The target is the DNA repair protein SWI5 homolog from Lichtheimiaceae.

Target sequence: MSSTMKMNKKRVEDLRIEYETLCNELQMDEKDASRLLQRRIQLLHEYNDLKDTAIRMIGVYAHQTGKTLQEVYSQFNVDPTVDQ

Starting minibinder sequence: DEDEEERRRKQLIKLLGRLLEKIGRKLDKVADLAEELKPDDDDGKHAFWDGPYWRPKIEGWQEILERLRGILERLLGKEERKEKRKKKKKKKK

Predicted starting complex, target first:
């Protein structure tokens, strides 16, 4: 006789309901995880794009004002190597 | 030379205006994304699981871009005032 058969029918029913509930949550969690991953990837792209845009505009500002990049970086308190 | 300087100033004013609009739109997008990714403080069961890692990074660059926008807006205003003063000088001549 297996241990599984010694579990009464009520206990098996409770485990089945709990398993179905977890599977439903897993489906929701799987969809949520995929959506969060996609949003995280999108956010990373937006972050890099924001950084690149700022650095390019600092370069334009430095060129137009005759300042060095170092002067402008210090003026705006920007560290272009922060992700390195 | 005065004509070249005036042309460069007008080009810079236009460029700064376009870049400021672009920065504003990107900052609005990032703010919307950050709000949607915000964990539910009271119900934080589905919080963005690497949120503590990413929020400071995103907020850091948001702040830098907001400061840069403010400084570039001041530069744009400075160049517009220079344009106005030059017009006054040319009219006086």
């Amino acid at each position: 006789m297996s241990s599984t058969m010694k579990m009464n029918k009520k206990r098996v029913e409770d485990l089945r309901i709990e398993y179905e509930t977890l599977c439903n949550e897993l489906q929701m969690d799987e969809k949520d995880a995929s959506r969060l991953l996609q949003r995280r990837i999108q956010l990373l792209h937006e972050y890099n794009d924001l950084k690149d845009t700022a650095i390019r505009m600092i370069g334009v500002y430095a060129h137009q004002t005759g300042k060095t990049l170092q002067e402008v970086y210090s003026q705006f308190n920007v560290d272009p190597t922060v992700d390195q | 030379d005065e004509d070249e300087e005036e042309r460069r100033r007008k080009q810079l004013i236009k460029l700064l205006g376009r870049l400021l609009e672009k920065i504003g739109r990107k900052l609005d997008k990032v703010a919307d994304l950050a709000e949607e990714l915000k964990p539910d403080d009271d119900d934080g069961k589905h919080a963005f699981w690497d949120g503590p890692y990413w929020r400071p990074k995103i907020e850091g660059w948001q702040e830098i871009l907001e400061r840069l926008r403010g400084i570039l807006e001041r530069l744009l205003g400075k160049e517009e005032r220079k344009e106005k003063r030059k017009k006054k000088k040319k009219k006086k001549k």

All structures and binding outcomes here are computed predictions, not measurements.

With phenylalanine installed in place of Trp61 in helix 2, the binder is predicted to be inferior. The aromatic side chain shrinks and loses its hydrogen-bond donor, but neither version docks reliably, so contacts cannot explain the result. The starting sequence remains the working design.

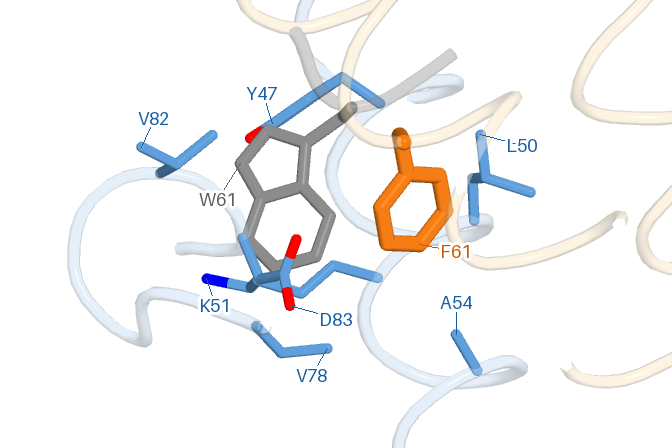
Phenylalanine (orange) in place of binder Trp61 (gray), with target residues in blue, including Tyr47, Leu50 and Lys51. Dashes in these pictures mark polar contacts in a single prediction; the text counts only contacts that most of the models share.

Tyrosine in place of Leu65 on the binder takes predicted binding down against the working design. This helix 2 side chain becomes larger and more polar, though without a settled pose the cause is unclear.

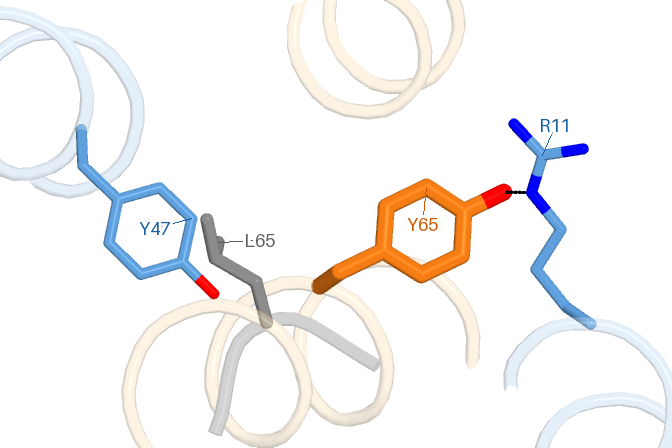
Tyrosine in place of binder Leu65, with target Arg11 and Tyr47.

The mutant with glutamate in place of Leu68 looks like a step backward in predicted binding. A charge replaces a hydrophobic group on helix 2, and again there are no dependable contacts to compare.

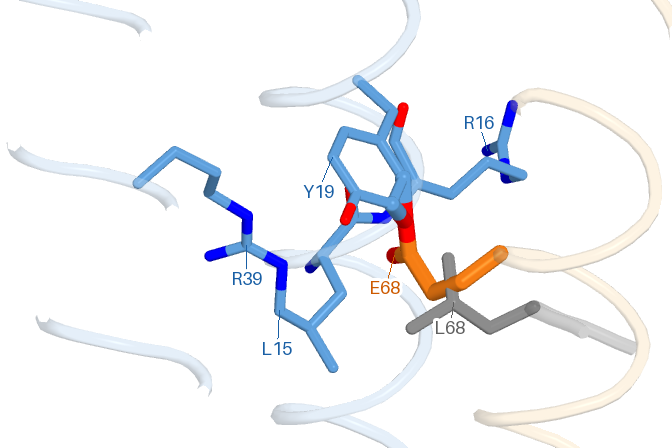
Glutamate in place of binder Leu68, with target Leu15, Arg16, Tyr19 and Arg39.

All told, the variant with valine in place of Ile23 and glutamine in place of Arg67 is expected to bind more weakly. Helix 1 loses a methyl group and helix 2 a positive charge. Docking stays uncertain, and the two effects cannot be separated.

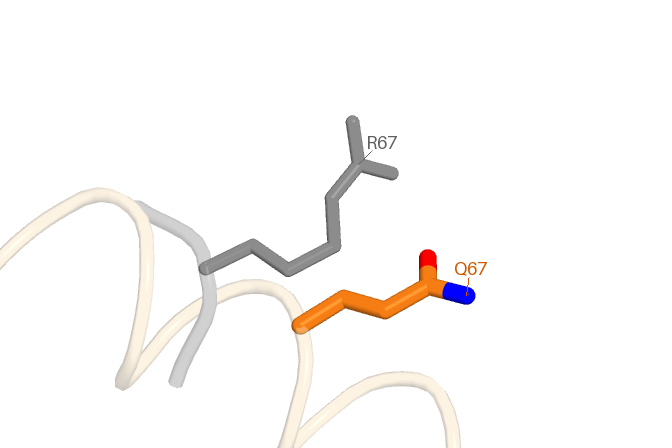
Glutamine in place of binder Arg67, with no target residue close enough to draw.

For methionine in place of Ile23 and isoleucine in place of Leu68, the computed verdict is a loss. Both substitutions, one on each helix, keep hydrophobic character while changing shape. No trustworthy pose shows which matters.

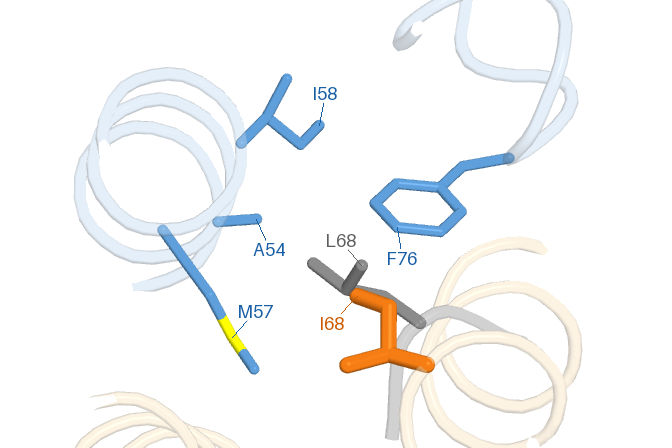
Isoleucine in place of binder Leu68, with target Ala54, Met57, Ile58 and Phe76.

Introducing methionine in place of Phe48 is predicted to leave binding about the same. A flexible chain replaces a ring in the binder's loop, the binder's placement is still unresolved, and the substitution is not kept.

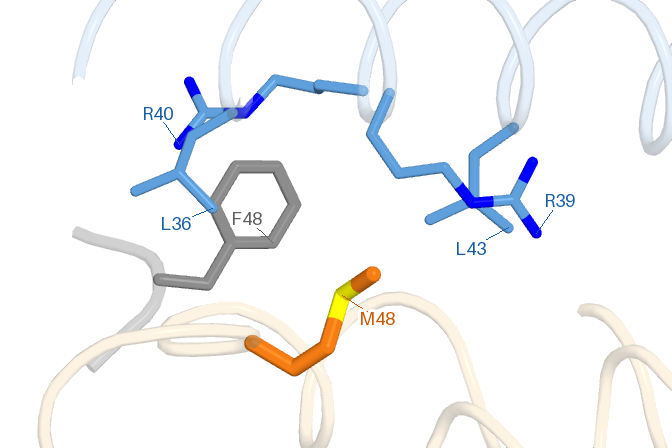
Methionine in place of binder Phe48, with target Leu36, Arg39, Arg40 and Leu43.

With arginine installed in place of Leu75 in helix 2, the binder is predicted to be far superior. It now adopts a defined pose, yet Arg75 makes no consistent contact with the target, so its contacts do not explain the gain. One possibility is that trading a hydrophobic residue for a charged one disfavors competing arrangements. This variant becomes the working design.

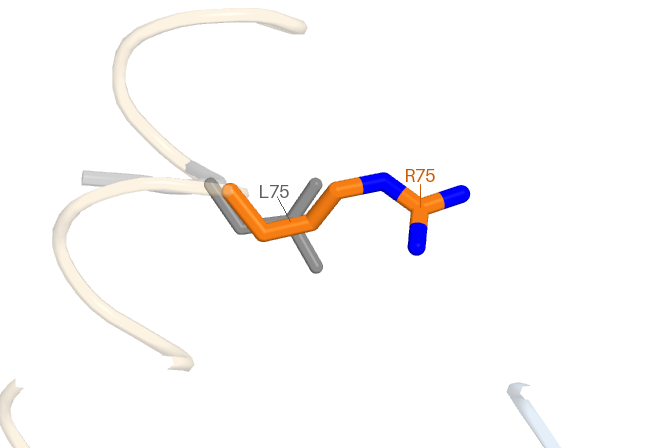
Arginine in place of binder Leu75, with no target residue close enough to draw.

Histidine in place of Lys26 and phenylalanine in place of Ile71 take predicted binding far down against the working design. Beforehand, Lys26 on helix 1 forms a salt bridge with target Asp49 and lies against target Leu50 and Thr53, while Ile71 on helix 2 meets target Tyr61 and Phe76. Afterward, the binder has no reliable pose. Histidine, shorter and mostly neutral, may fail to hold the salt bridge, or phenylalanine may crowd the target's rings.

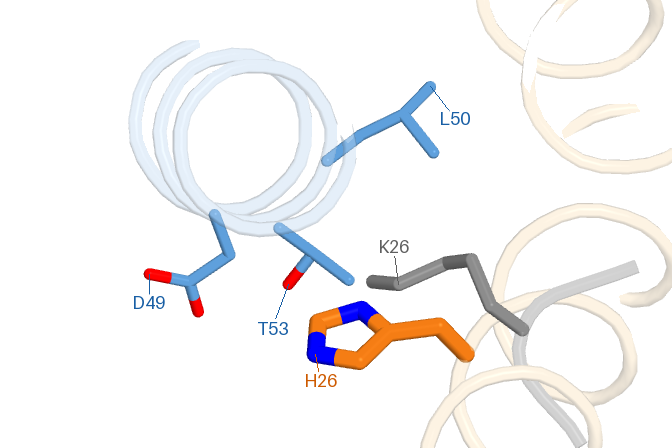
Histidine in place of binder Lys26, with target Asp49, Leu50 and Thr53.

The mutant with leucine in place of Lys57 and valine in place of Leu72, both on helix 2, looks like a large step backward in predicted binding. In the working design, Lys57 rests against target Tyr47 and pairs with target Asp83, whereas Leu72 only grazes target Tyr61. The mutant no longer docks convincingly. Removing the charge pair is a plausible cause, although valine's weaker helix preference could also contribute.

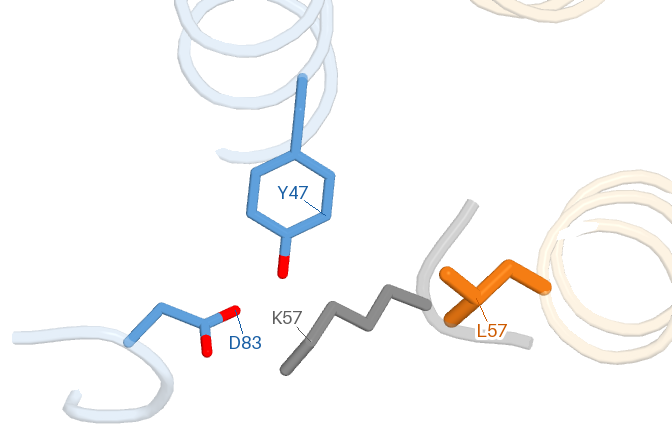
Leucine in place of binder Lys57, overlaid on the earlier pose, with target Tyr47 and Asp83.

Overall, the variant with isoleucine in place of Leu19 and phenylalanine in place of Lys26 is expected to bind far more weakly. These helix 1 positions previously supply packing against target Val60, Leu50 and Thr53 and the salt bridge to target Asp49; now the pose is indeterminate. Both trials that remove Lys26 fare badly, suggesting that its charge matters, but each includes a second substitution.

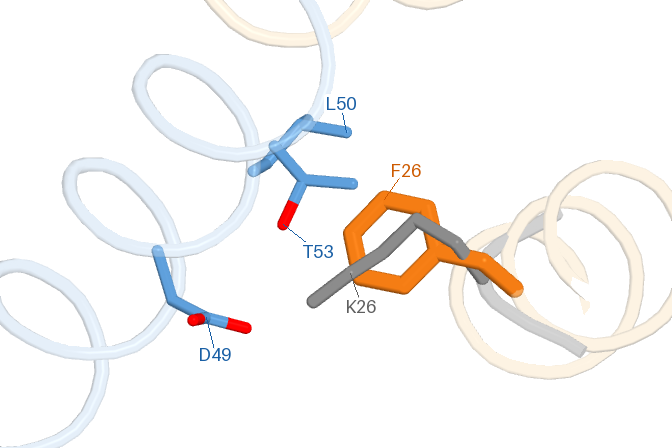
Phenylalanine in place of binder Lys26, overlaid on the earlier pose, with target Asp49, Leu50 and Thr53.

For glutamate in place of Asp40, the computed verdict is neutral. This loop position keeps its negative charge and has no lasting target contact in either form. Binder Trp49 loses touch with target Leu36 at little apparent cost, and the working design is unchanged.

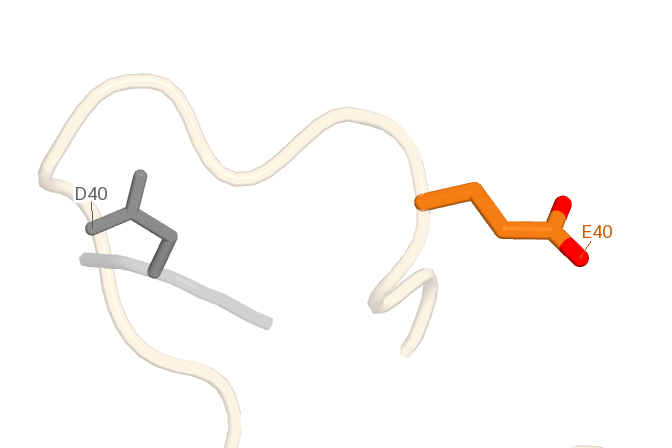
Glutamate in place of binder Asp40, with no target residue close enough to draw.

Introducing leucine in place of Trp54 is predicted to lower binding sharply. From helix 2, the tryptophan spans target Leu43, Leu44 and Tyr47, of which leucine reaches only Leu43. Binder Trp49 also parts from target Leu36, but the preceding trial tolerates that loss. The likelier explanation is that this patch needs the broad indole surface, which a smaller hydrophobic group cannot replace.

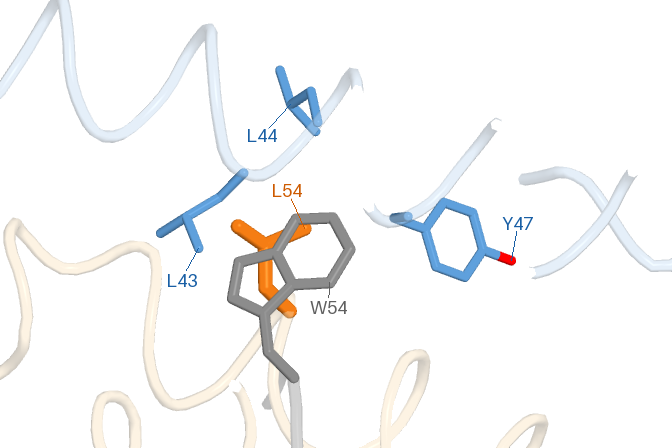
Leucine in place of binder Trp54, with target Leu43, Leu44 and Tyr47.

With methionine in place of Leu19 and valine in place of Ile64, the binder is predicted to be far superior. On helix 1, Leu19 touches only target Val60, while the longer, flexible methionine also reaches target Met57 and Tyr61. On helix 2, valine keeps isoleucine's contacts with target Phe76 and Val78 using less bulk. Elsewhere, binder Leu15 gains contact with target Val60, binder Lys22 leaves target Met57, and binder Trp49 leaves target Leu36. Methionine's wider reach may underlie the gain, but so may an easier fit for valine, since neither is tested alone. Both enter the working design.

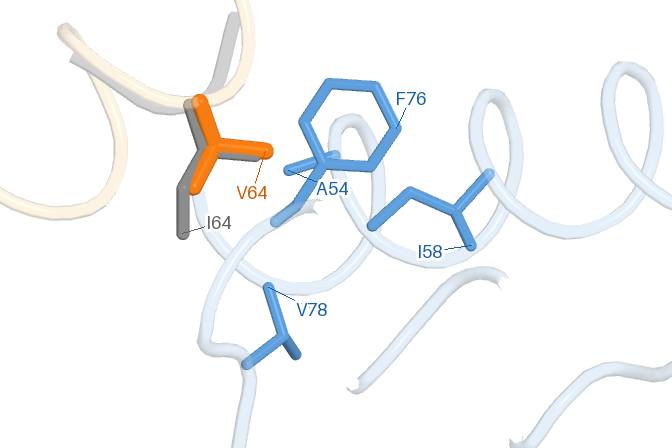
Valine in place of binder Ile64, with target Ala54, Ile58, Phe76 and Val78.

Tyrosine in place of Glu79 on the binder leaves predicted binding flat against the working design. Neither residue steadily engages the target from this part of helix 2. In the binder's loop, Phe48 takes over from Trp49 against target Arg39, apparently an even exchange. The substitution is not carried forward.

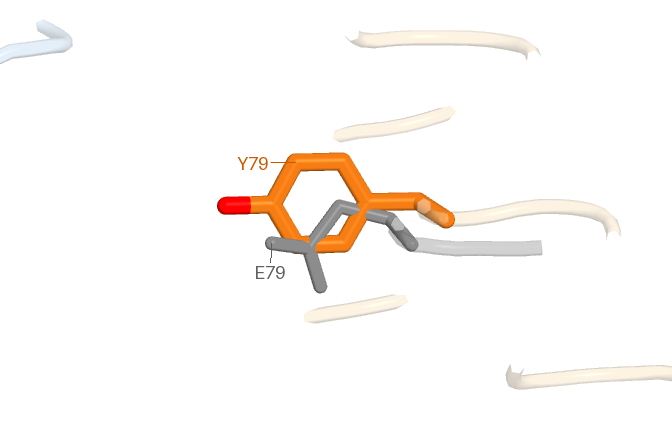
Tyrosine in place of binder Glu79, with no target residue close enough to draw.

The mutant with phenylalanine in place of Leu65 looks like a large step backward in predicted binding. Leucine sits against the small target residue Ala54, and the ring adds contacts with target Leu50 and Thr53. However, binder Met19 loses target Tyr61, and binder Leu33 and Leu37 both lose target Leu43. Extra bulk on helix 2 may push helix 1 out of position, so that local contacts come at the expense of the wider fit. The earlier loss with tyrosine here is consistent with a size limit.

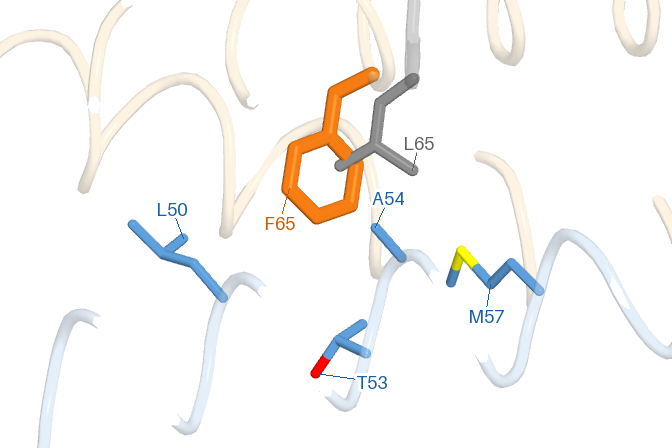
Phenylalanine in place of binder Leu65, with target Leu50, Thr53, Ala54 and Met57.

All told, the variant with asparagine in place of Leu16 and phenylalanine in place of Trp49 is expected to bind about as well as the working design. On helix 1, asparagine forms a hydrogen bond to target Gln64, where leucine has no persistent contact. In the loop, phenylalanine gives up tryptophan's packing against target Arg39 and Leu43. The effects may cancel, or both may be small. Neither substitution is kept.

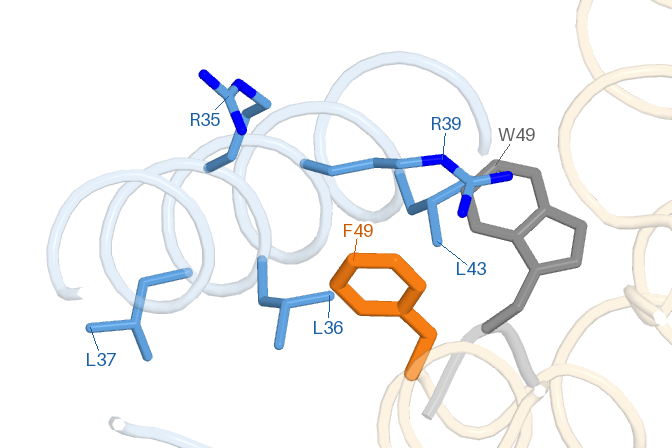
Phenylalanine in place of binder Trp49, with target residues including Leu36, Arg39 and Leu43.

The best design overall carries methionine in place of Leu19, valine in place of Ile64 and arginine in place of Leu75. It is predicted to bind far better than the start, and its interface is modelled with confidence.

Final sequence: DEDEEERRRKQLIKLLGRMLEKIGRKLDKVADLAEELKPDDDDGKHAFWDGPYWRPKIEGWQEVLERLRGILERRLGKEERKEKRKKKKKKKK

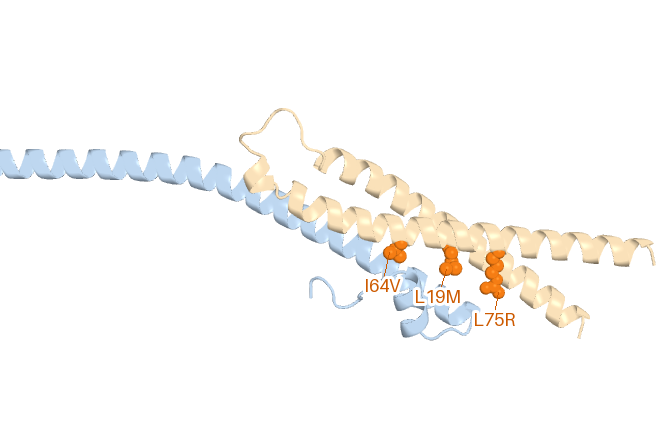
The final complex, with the target in pale blue, the binder in pale orange and the substituted side chains as orange spheres.

The predictions favor a binder that covers the target's hydrophobic helical surface with side chains of matching size. Binder position 54 favors a broad aromatic group over target Leu43, Leu44 and Tyr47. Binder Trp61 also appears important: in the final model it hydrogen-bonds to target Tyr47 and nestles among target Leu50, Lys51, Ala54, Ile55 and Val78. Position 65, opposite target Ala54, favors leucine over a ring. Flexible Met19 and compact Val64 are favored as a pair, and with binder Leu68 and Ile71 they cover the patch around target Met57, Tyr61 and Phe76.

Around this core, the models favor keeping binder Lys26 and Lys57 opposite target Asp49 and Asp83, although that evidence comes from paired substitutions. Arginine is strongly preferred to leucine at binder position 75; it hydrogen-bonds to target Gln64 in the final model, but its benefit appears before that contact does. Binder positions 40 and 79, which lack steady contacts, tolerate the substitutions tried. The changes to avoid are shrinking the tryptophans at 54 and 61, removing the paired lysines' charges, and adding bulk opposite target Ala54.